Biochemist: The target is a luciferase-like domain-containing protein from Actinomycetes: MTAAAPRWSVVAPQGAAGELAGTGGPEGWQLLLETARTVRRHGRGALWLLDRTDTTPRRAPEPVWEGWTALAGLAAAVPGLELGLLSPAAPFRNAALLAKRAASTDHICGGRLALGLTAAAYVPEHRSTGVAPPDEPADGPSAGGPSPGDERAHRAVGETAEALRALWSGRPVTLTGEHVRLTAAHCVPVPRQDPLPLVLRLDAGEEGAGARLPADAAVRECTAVQWTGETRQVAASVEEFGKRRTALGTDPGGVRHAWAAECRVFGSVLERDRWLCSPHEVQFWSHHPDLLARRSLYGTPDQITDRARSLLAAGVEEFVLWFRDYPDTTSLDRLLTEIAPRIDTTAGPAAGTGGAEE

The starting minibinder is: PSEFLLVIMDEFGIPDSDIPKLEKVFPDFWKEFDKKLKKEGSVSKNSMIKLLYKFMKKEFPDVNYRDFRDLIRAFQYPPMM

Structural biologist: All structures and outcomes here come from computation, with nothing measured by experiment.

Biochemist: What does the binder swap Tyr53Val do?

Structural biologist: It is predicted to be harmful. In helix 3, Tyr53 rests against target Pro141, and with valine the binder cannot be placed reliably. Aromatic rings stack well on proline, and valine may be too short to substitute. The starting design remains our baseline.

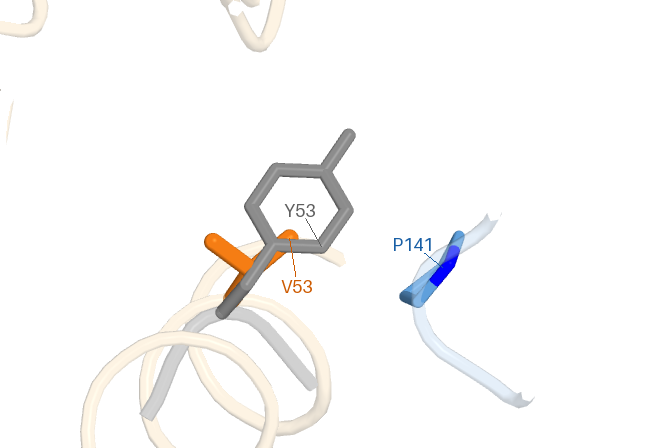
Tyr53Val laid onto the earlier pose near target Pro141, with the old side chain gray, the new one orange and the target's residues blue. In every panel, a dashed line is a polar contact in that particular model; the text follows the consensus of the predictions, so the two can differ.

Biochemist: And Phe4Leu + Lys45Arg + Met80Ile?

Structural biologist: The prediction is harmful. In the baseline, Phe4 touches target Phe284, Lys45 pairs with target Asp203, and loop residue Met80 nestles among target residues including Val11, Ala260 and Trp322. The variant has no dependable pose, so I cannot tell which contact suffers.

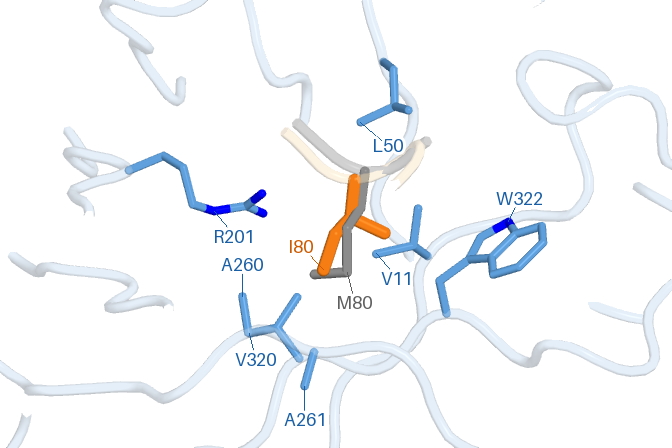
Met80Ile among target residues including Val11, Arg201 and Trp322.

Biochemist: What about Phe4Leu alone?

Structural biologist: That is also predicted to be harmful, and the pose is uncertain. Leucine keeps this helix 1 position hydrophobic, so I infer that the ring's shape or size matters against target Phe284.

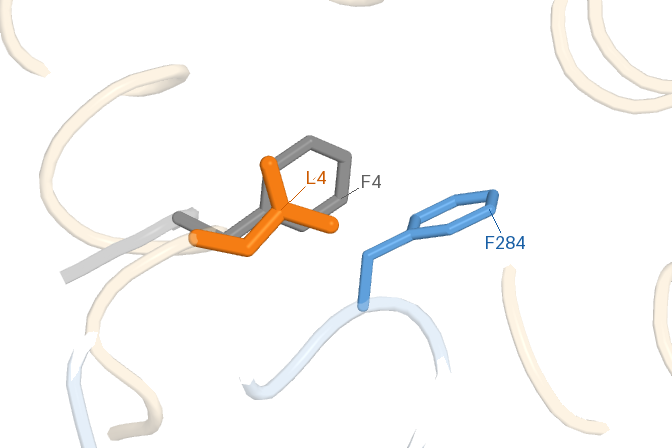
Phe4Leu beside target Phe284.

Biochemist: How does Asp70Val fare?

Structural biologist: It comes out as harmful in the model. Asp70, in helix 4, only grazes target Tyr122 and Val123, and the variant has no convincing placement. Such faint contacts do not explain the result.

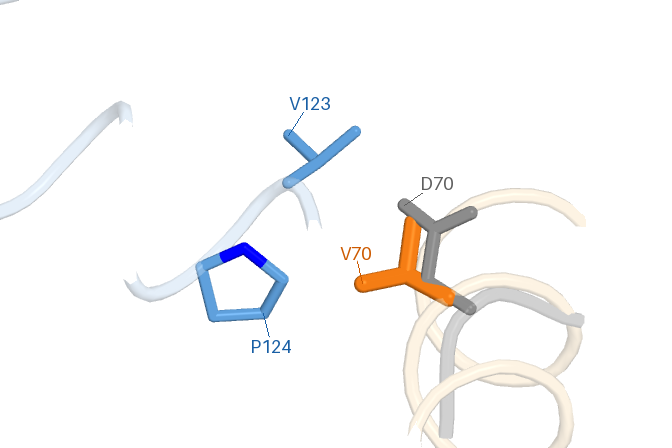
Asp70Val laid onto the earlier pose near target Val123 and Pro124.

Biochemist: What happens with Leu37Gln + Arg66Glu + Ala74Leu?

Structural biologist: Together they are predicted to be harmful. Binder Leu37 and Arg66 hardly reach the target, while Ala74 sits against target Tyr122. Leucine might crowd that spot, but with combined swaps and an unresolved pose, this is a guess.

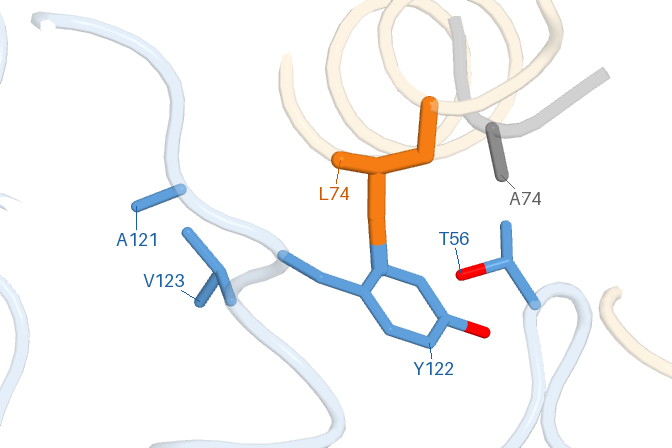
Ala74Leu near target Thr56, Ala121, Tyr122 and Val123.

Biochemist: And Glu3Tyr + Phe4Trp + Trp30Phe?

Structural biologist: This set is expected to be harmful. Originally, Glu3 skims target His280, Phe4 meets target Phe284, and Trp30 in helix 2 spans target Phe284, His287 and His288. No trustworthy pose emerges afterward. The aromatic rings may not be interchangeable, although Glu3Tyr could also be responsible.

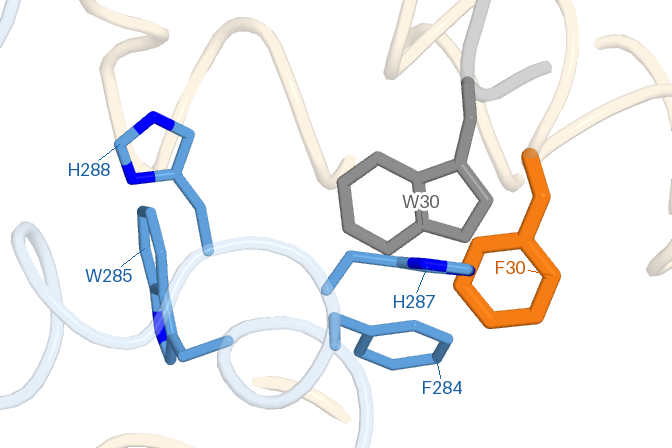
Trp30Phe near target Phe284, Trp285, His287 and His288.

Biochemist: What does Gln76Leu do?

Structural biologist: It is predicted to be very helpful, and it becomes the baseline. Gln76 in helix 4 only brushes target Trp285, whereas leucine lies against target Phe284. A nonpolar side chain probably suits this aromatic patch better than an amide. Contacts shift elsewhere too: binder Leu6 reaches target Arg59, while binder Pro78 leaves target Glu262.

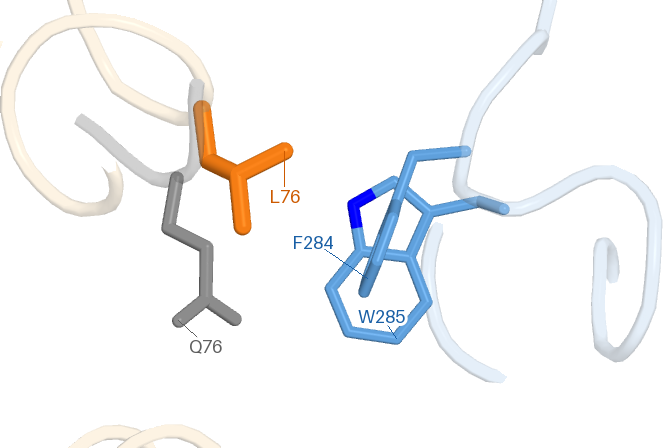
Gln76Leu beside target Phe284 and Trp285.

Biochemist: How about Phe75Asn + Leu76Tyr + Pro79Ala?

Structural biologist: Very harmful, by the prediction. The swaps replace Leu76 at target Phe284, Pro79 at target Ala17 and Trp322, and Phe75, which lightly touches target Pro57 and its neighbors. The variant cannot be positioned with confidence. Poorer hydrophobic packing is plausible, but no single swap can be blamed.

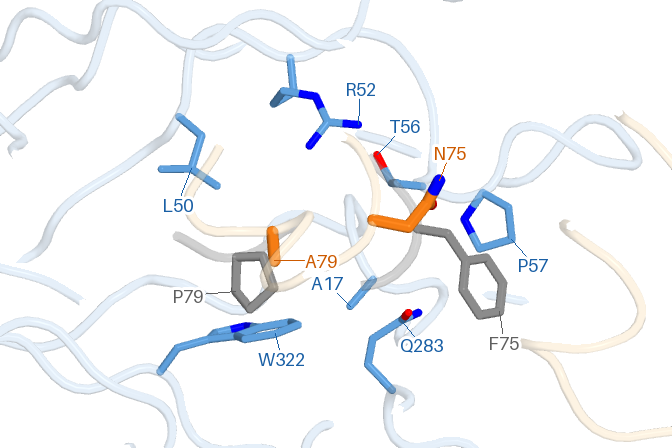
Pro79Ala and Phe75Asn with target residues including Ala17, Pro57 and Trp322.

Biochemist: And Pro79Leu?

Structural biologist: This swap is predicted to be helpful and joins the baseline. Leucine keeps the loop's contact with target Trp322, trades target Ala17 for Ala261, and makes a backbone hydrogen bond to target Arg201 as binder Met80 loses its own. Replacing proline frees the backbone and supplies an amide hydrogen, which may let the loop settle better.

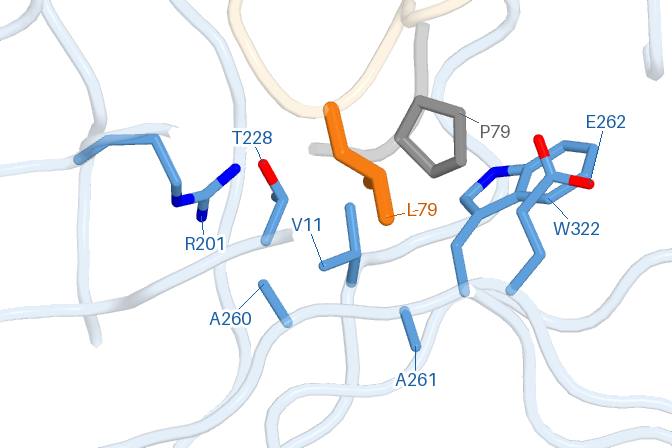
Pro79Leu, with the old binder laid onto the new pose, near target Arg201, Ala261 and Trp322.

Biochemist: What comes of Ile19Glu?

Structural biologist: It is predicted to be harmless, with no real gain, so it is not kept. Neither side chain at this helix 2 position makes steady contact with the target.

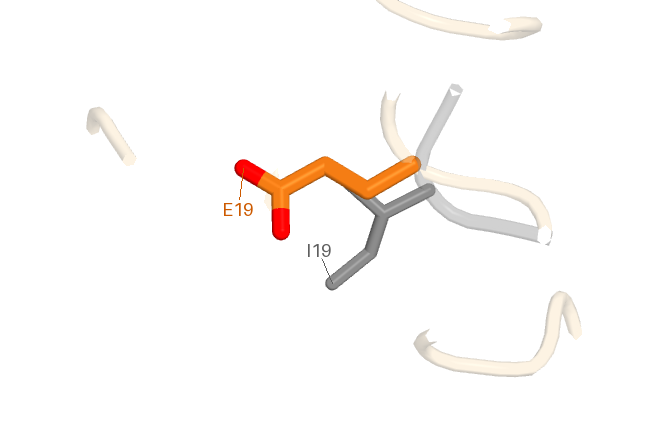
Ile19Glu, with no target residue close enough to draw.

Biochemist: What about Phe29Ile?

Structural biologist: The model finds it harmful. Phe29 in helix 2 leans on target Phe284, while isoleucine finds no lasting partner. Nearby, binder Trp30 loses target His288, and binder Asp34 loses its hydrogen bond to target His287. Despite new contacts elsewhere, the ring appears to help seat this helix.

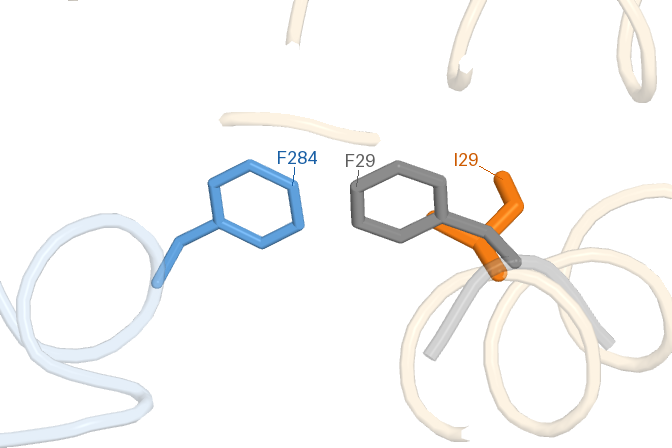
Phe29Ile beside target Phe284.

Biochemist: And Glu3Tyr + Met48Val + Met80Arg?

Structural biologist: The combination is predicted to be harmful. Tyr3 gives up a salt bridge to target Arg58 for contacts with target Pro57 and Arg59. Val48 still touches target Phe284 and adds Trp285. Arg80 keeps a backbone hydrogen bond to target Thr118, but lies against target Ala120 instead of Arg201, Leu202, Asp203 and Thr228. The lost bridge or lost packing could matter, though neither is isolated.

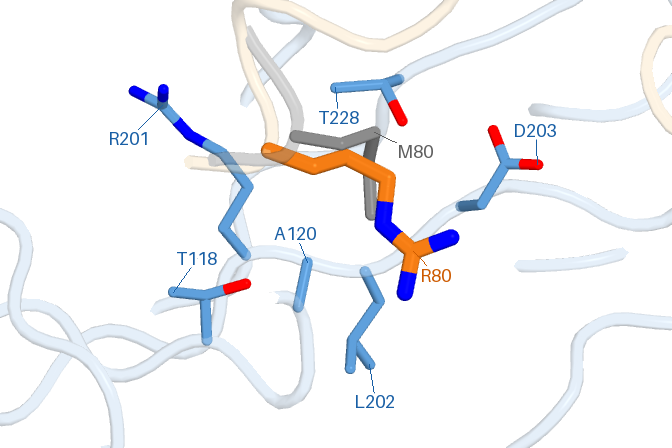
Met80Arg with target residues including Thr118, Ala120 and Arg201.

Biochemist: How does Phe33Gln + Lys45Glu + Leu76Thr do?

Structural biologist: It is expected to be very harmful. Gln33 loses the ring's contacts with target His288 and Leu291, and Thr76 touches target Trp285 instead of Phe284. Glu45 gains a salt bridge to target Arg295 but sits near the like charge of target Asp203. Binder Arg73 also loses its bridge to target Asp150. Reduced hydrophobic contact and charge repulsion may both contribute.

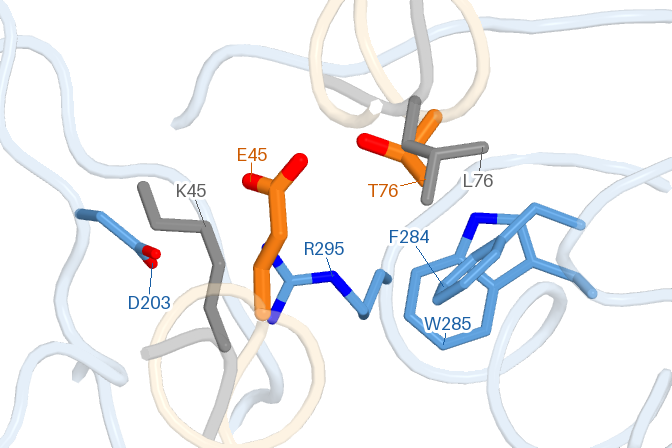
Lys45Glu and Leu76Thr with target Asp203, Phe284, Trp285 and Arg295.

Biochemist: What about Glu3Lys + Val7Leu + Asp10Glu?

Structural biologist: These helix 1 swaps are predicted to be harmless, leaving the baseline as it is. Lys3 loses the bridge to target Arg58 and touches target Gln283, Leu7 stays on target Pro57, and Glu10 gains a bridge to target Arg59. One charge pair may compensate for the other.

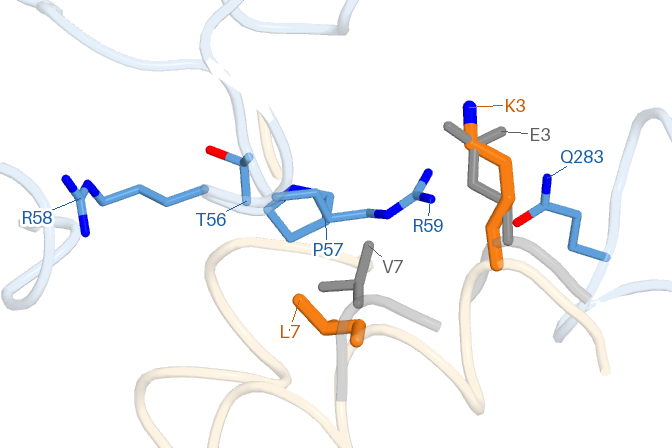
Glu3Lys and Val7Leu near target Pro57, Arg58, Arg59 and Gln283.

Biochemist: And Met48Arg?

Structural biologist: The predicted effect is very harmful. Met48 extends from helix 3 to target Phe284, and with arginine no reliable complex emerges. The likely difficulty is burying a charge against an aromatic patch surrounded by hydrophobic binder residues.

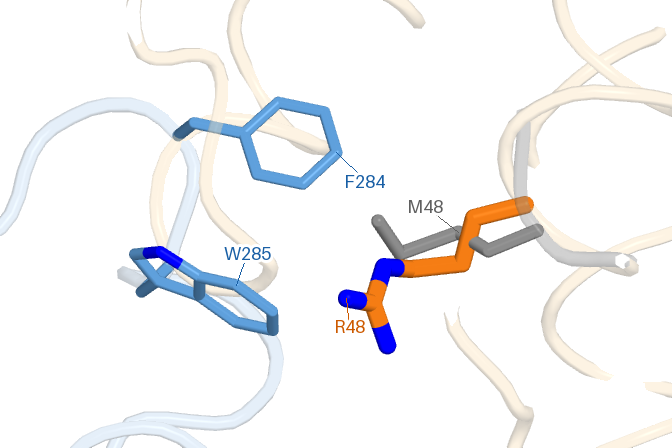
Met48Arg laid onto the earlier pose near target Phe284 and Trp285.

Biochemist: What does Arg66Leu do?

Structural biologist: It is computed to be neutral and is not carried forward. Arg66 in helix 4 only skirts the target loop around Glu136. Leucine makes contact with that glutamate, while binder Tyr65 loses target Gly140 and Pro141. The positive charge here seems dispensable.

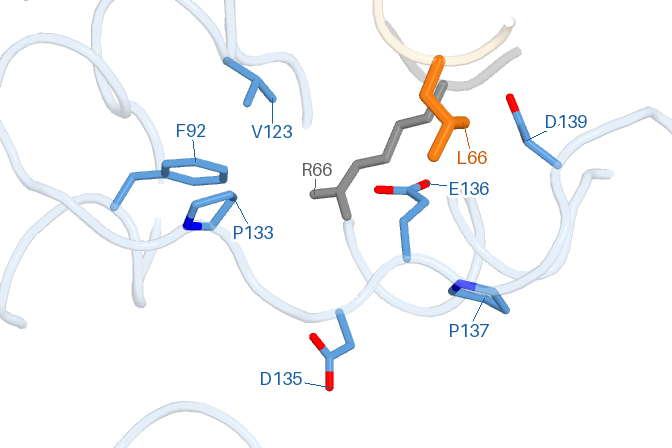
Arg66Leu with target residues including Pro133, Glu136 and Asp139.

Biochemist: And Asn64Asp + Arg66Gly + Ala74Gly?

Structural biologist: This variant is predicted to be helpful and becomes the baseline. Binder position 64 has no steady target contact before or after, and Gly66 has none either. Gly74 only grazes target Tyr122, where alanine sits more firmly. Elsewhere, binder Val7 gains target Arg59, and binder Asp70 replaces Asp67 in a salt bridge to target Arg127. Smaller side chains may let helix 4 resettle, but the direct contacts do not explain the gain, and no swap earns individual credit.

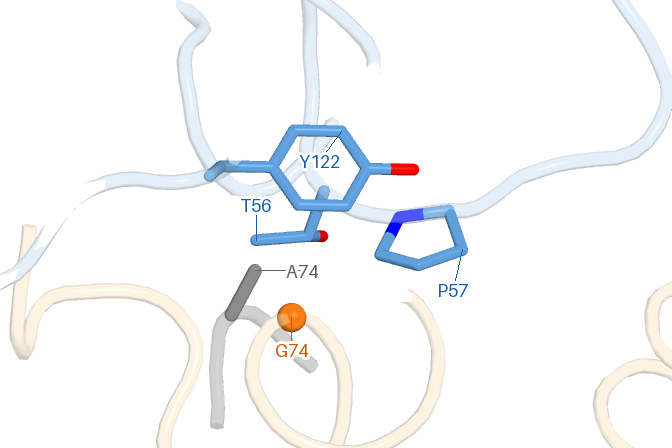
Ala74Gly near target Thr56, Pro57 and Tyr122.

Biochemist: Which design comes out best overall?

Structural biologist: The one carrying Asn64Asp + Arg66Gly + Ala74Gly + Gln76Leu + Pro79Leu. It is predicted to be far better than the start, with a confidently modelled interface. Its sequence is: PSEFLLVIMDEFGIPDSDIPKLEKVFPDFWKEFDKKLKKEGSVSKNSMIKLLYKFMKKEFPDVDYGDFRDLIRGFLYPLMM

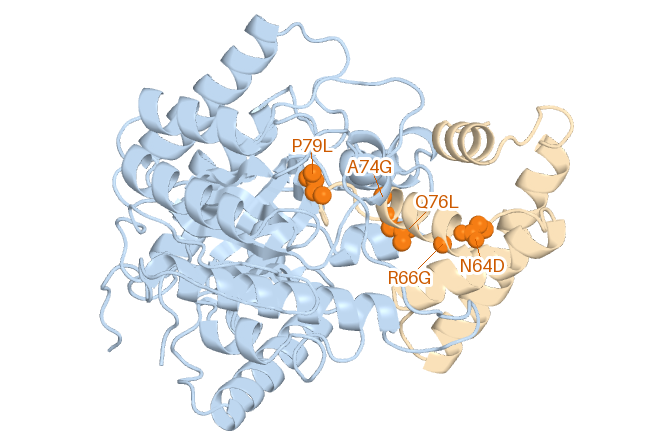
The whole final complex, with the target pale blue, the binder pale orange and side chains that differ from the start as orange spheres.

Biochemist: So what does this target want from a binder?

Structural biologist: Above all, the predictions favor hydrophobic cover for target Phe284 and Trp285. On the binder, that means aromatic rings at positions 4 and 29, an uncharged chain such as methionine at 48, and leucine at 76. Binder Trp30 and Phe33 extend this face toward target His288, though their swaps appear only in combinations.

Beyond that patch, the predictions favor tyrosine at binder position 53 against target Pro141, and leucine at 79 against target Trp322, with its backbone bonded to target Arg201. Charge pairs complete the modelled interface: binder Glu3 and Asp10 meet target Arg58 and Arg59, binder Asp70 meets target Arg127, and binder Arg69 and Arg73 meet target Asp139 and Asp150. Binder positions 19 and 66 appear tolerant of change.

They disfavor replacing the contacting rings with smaller aliphatic chains, putting arginine at binder position 48, or valine at 70. More tentatively, since the evidence comes from combined swaps, they also disfavor bulk at 74 and polar side chains at 33 and 75.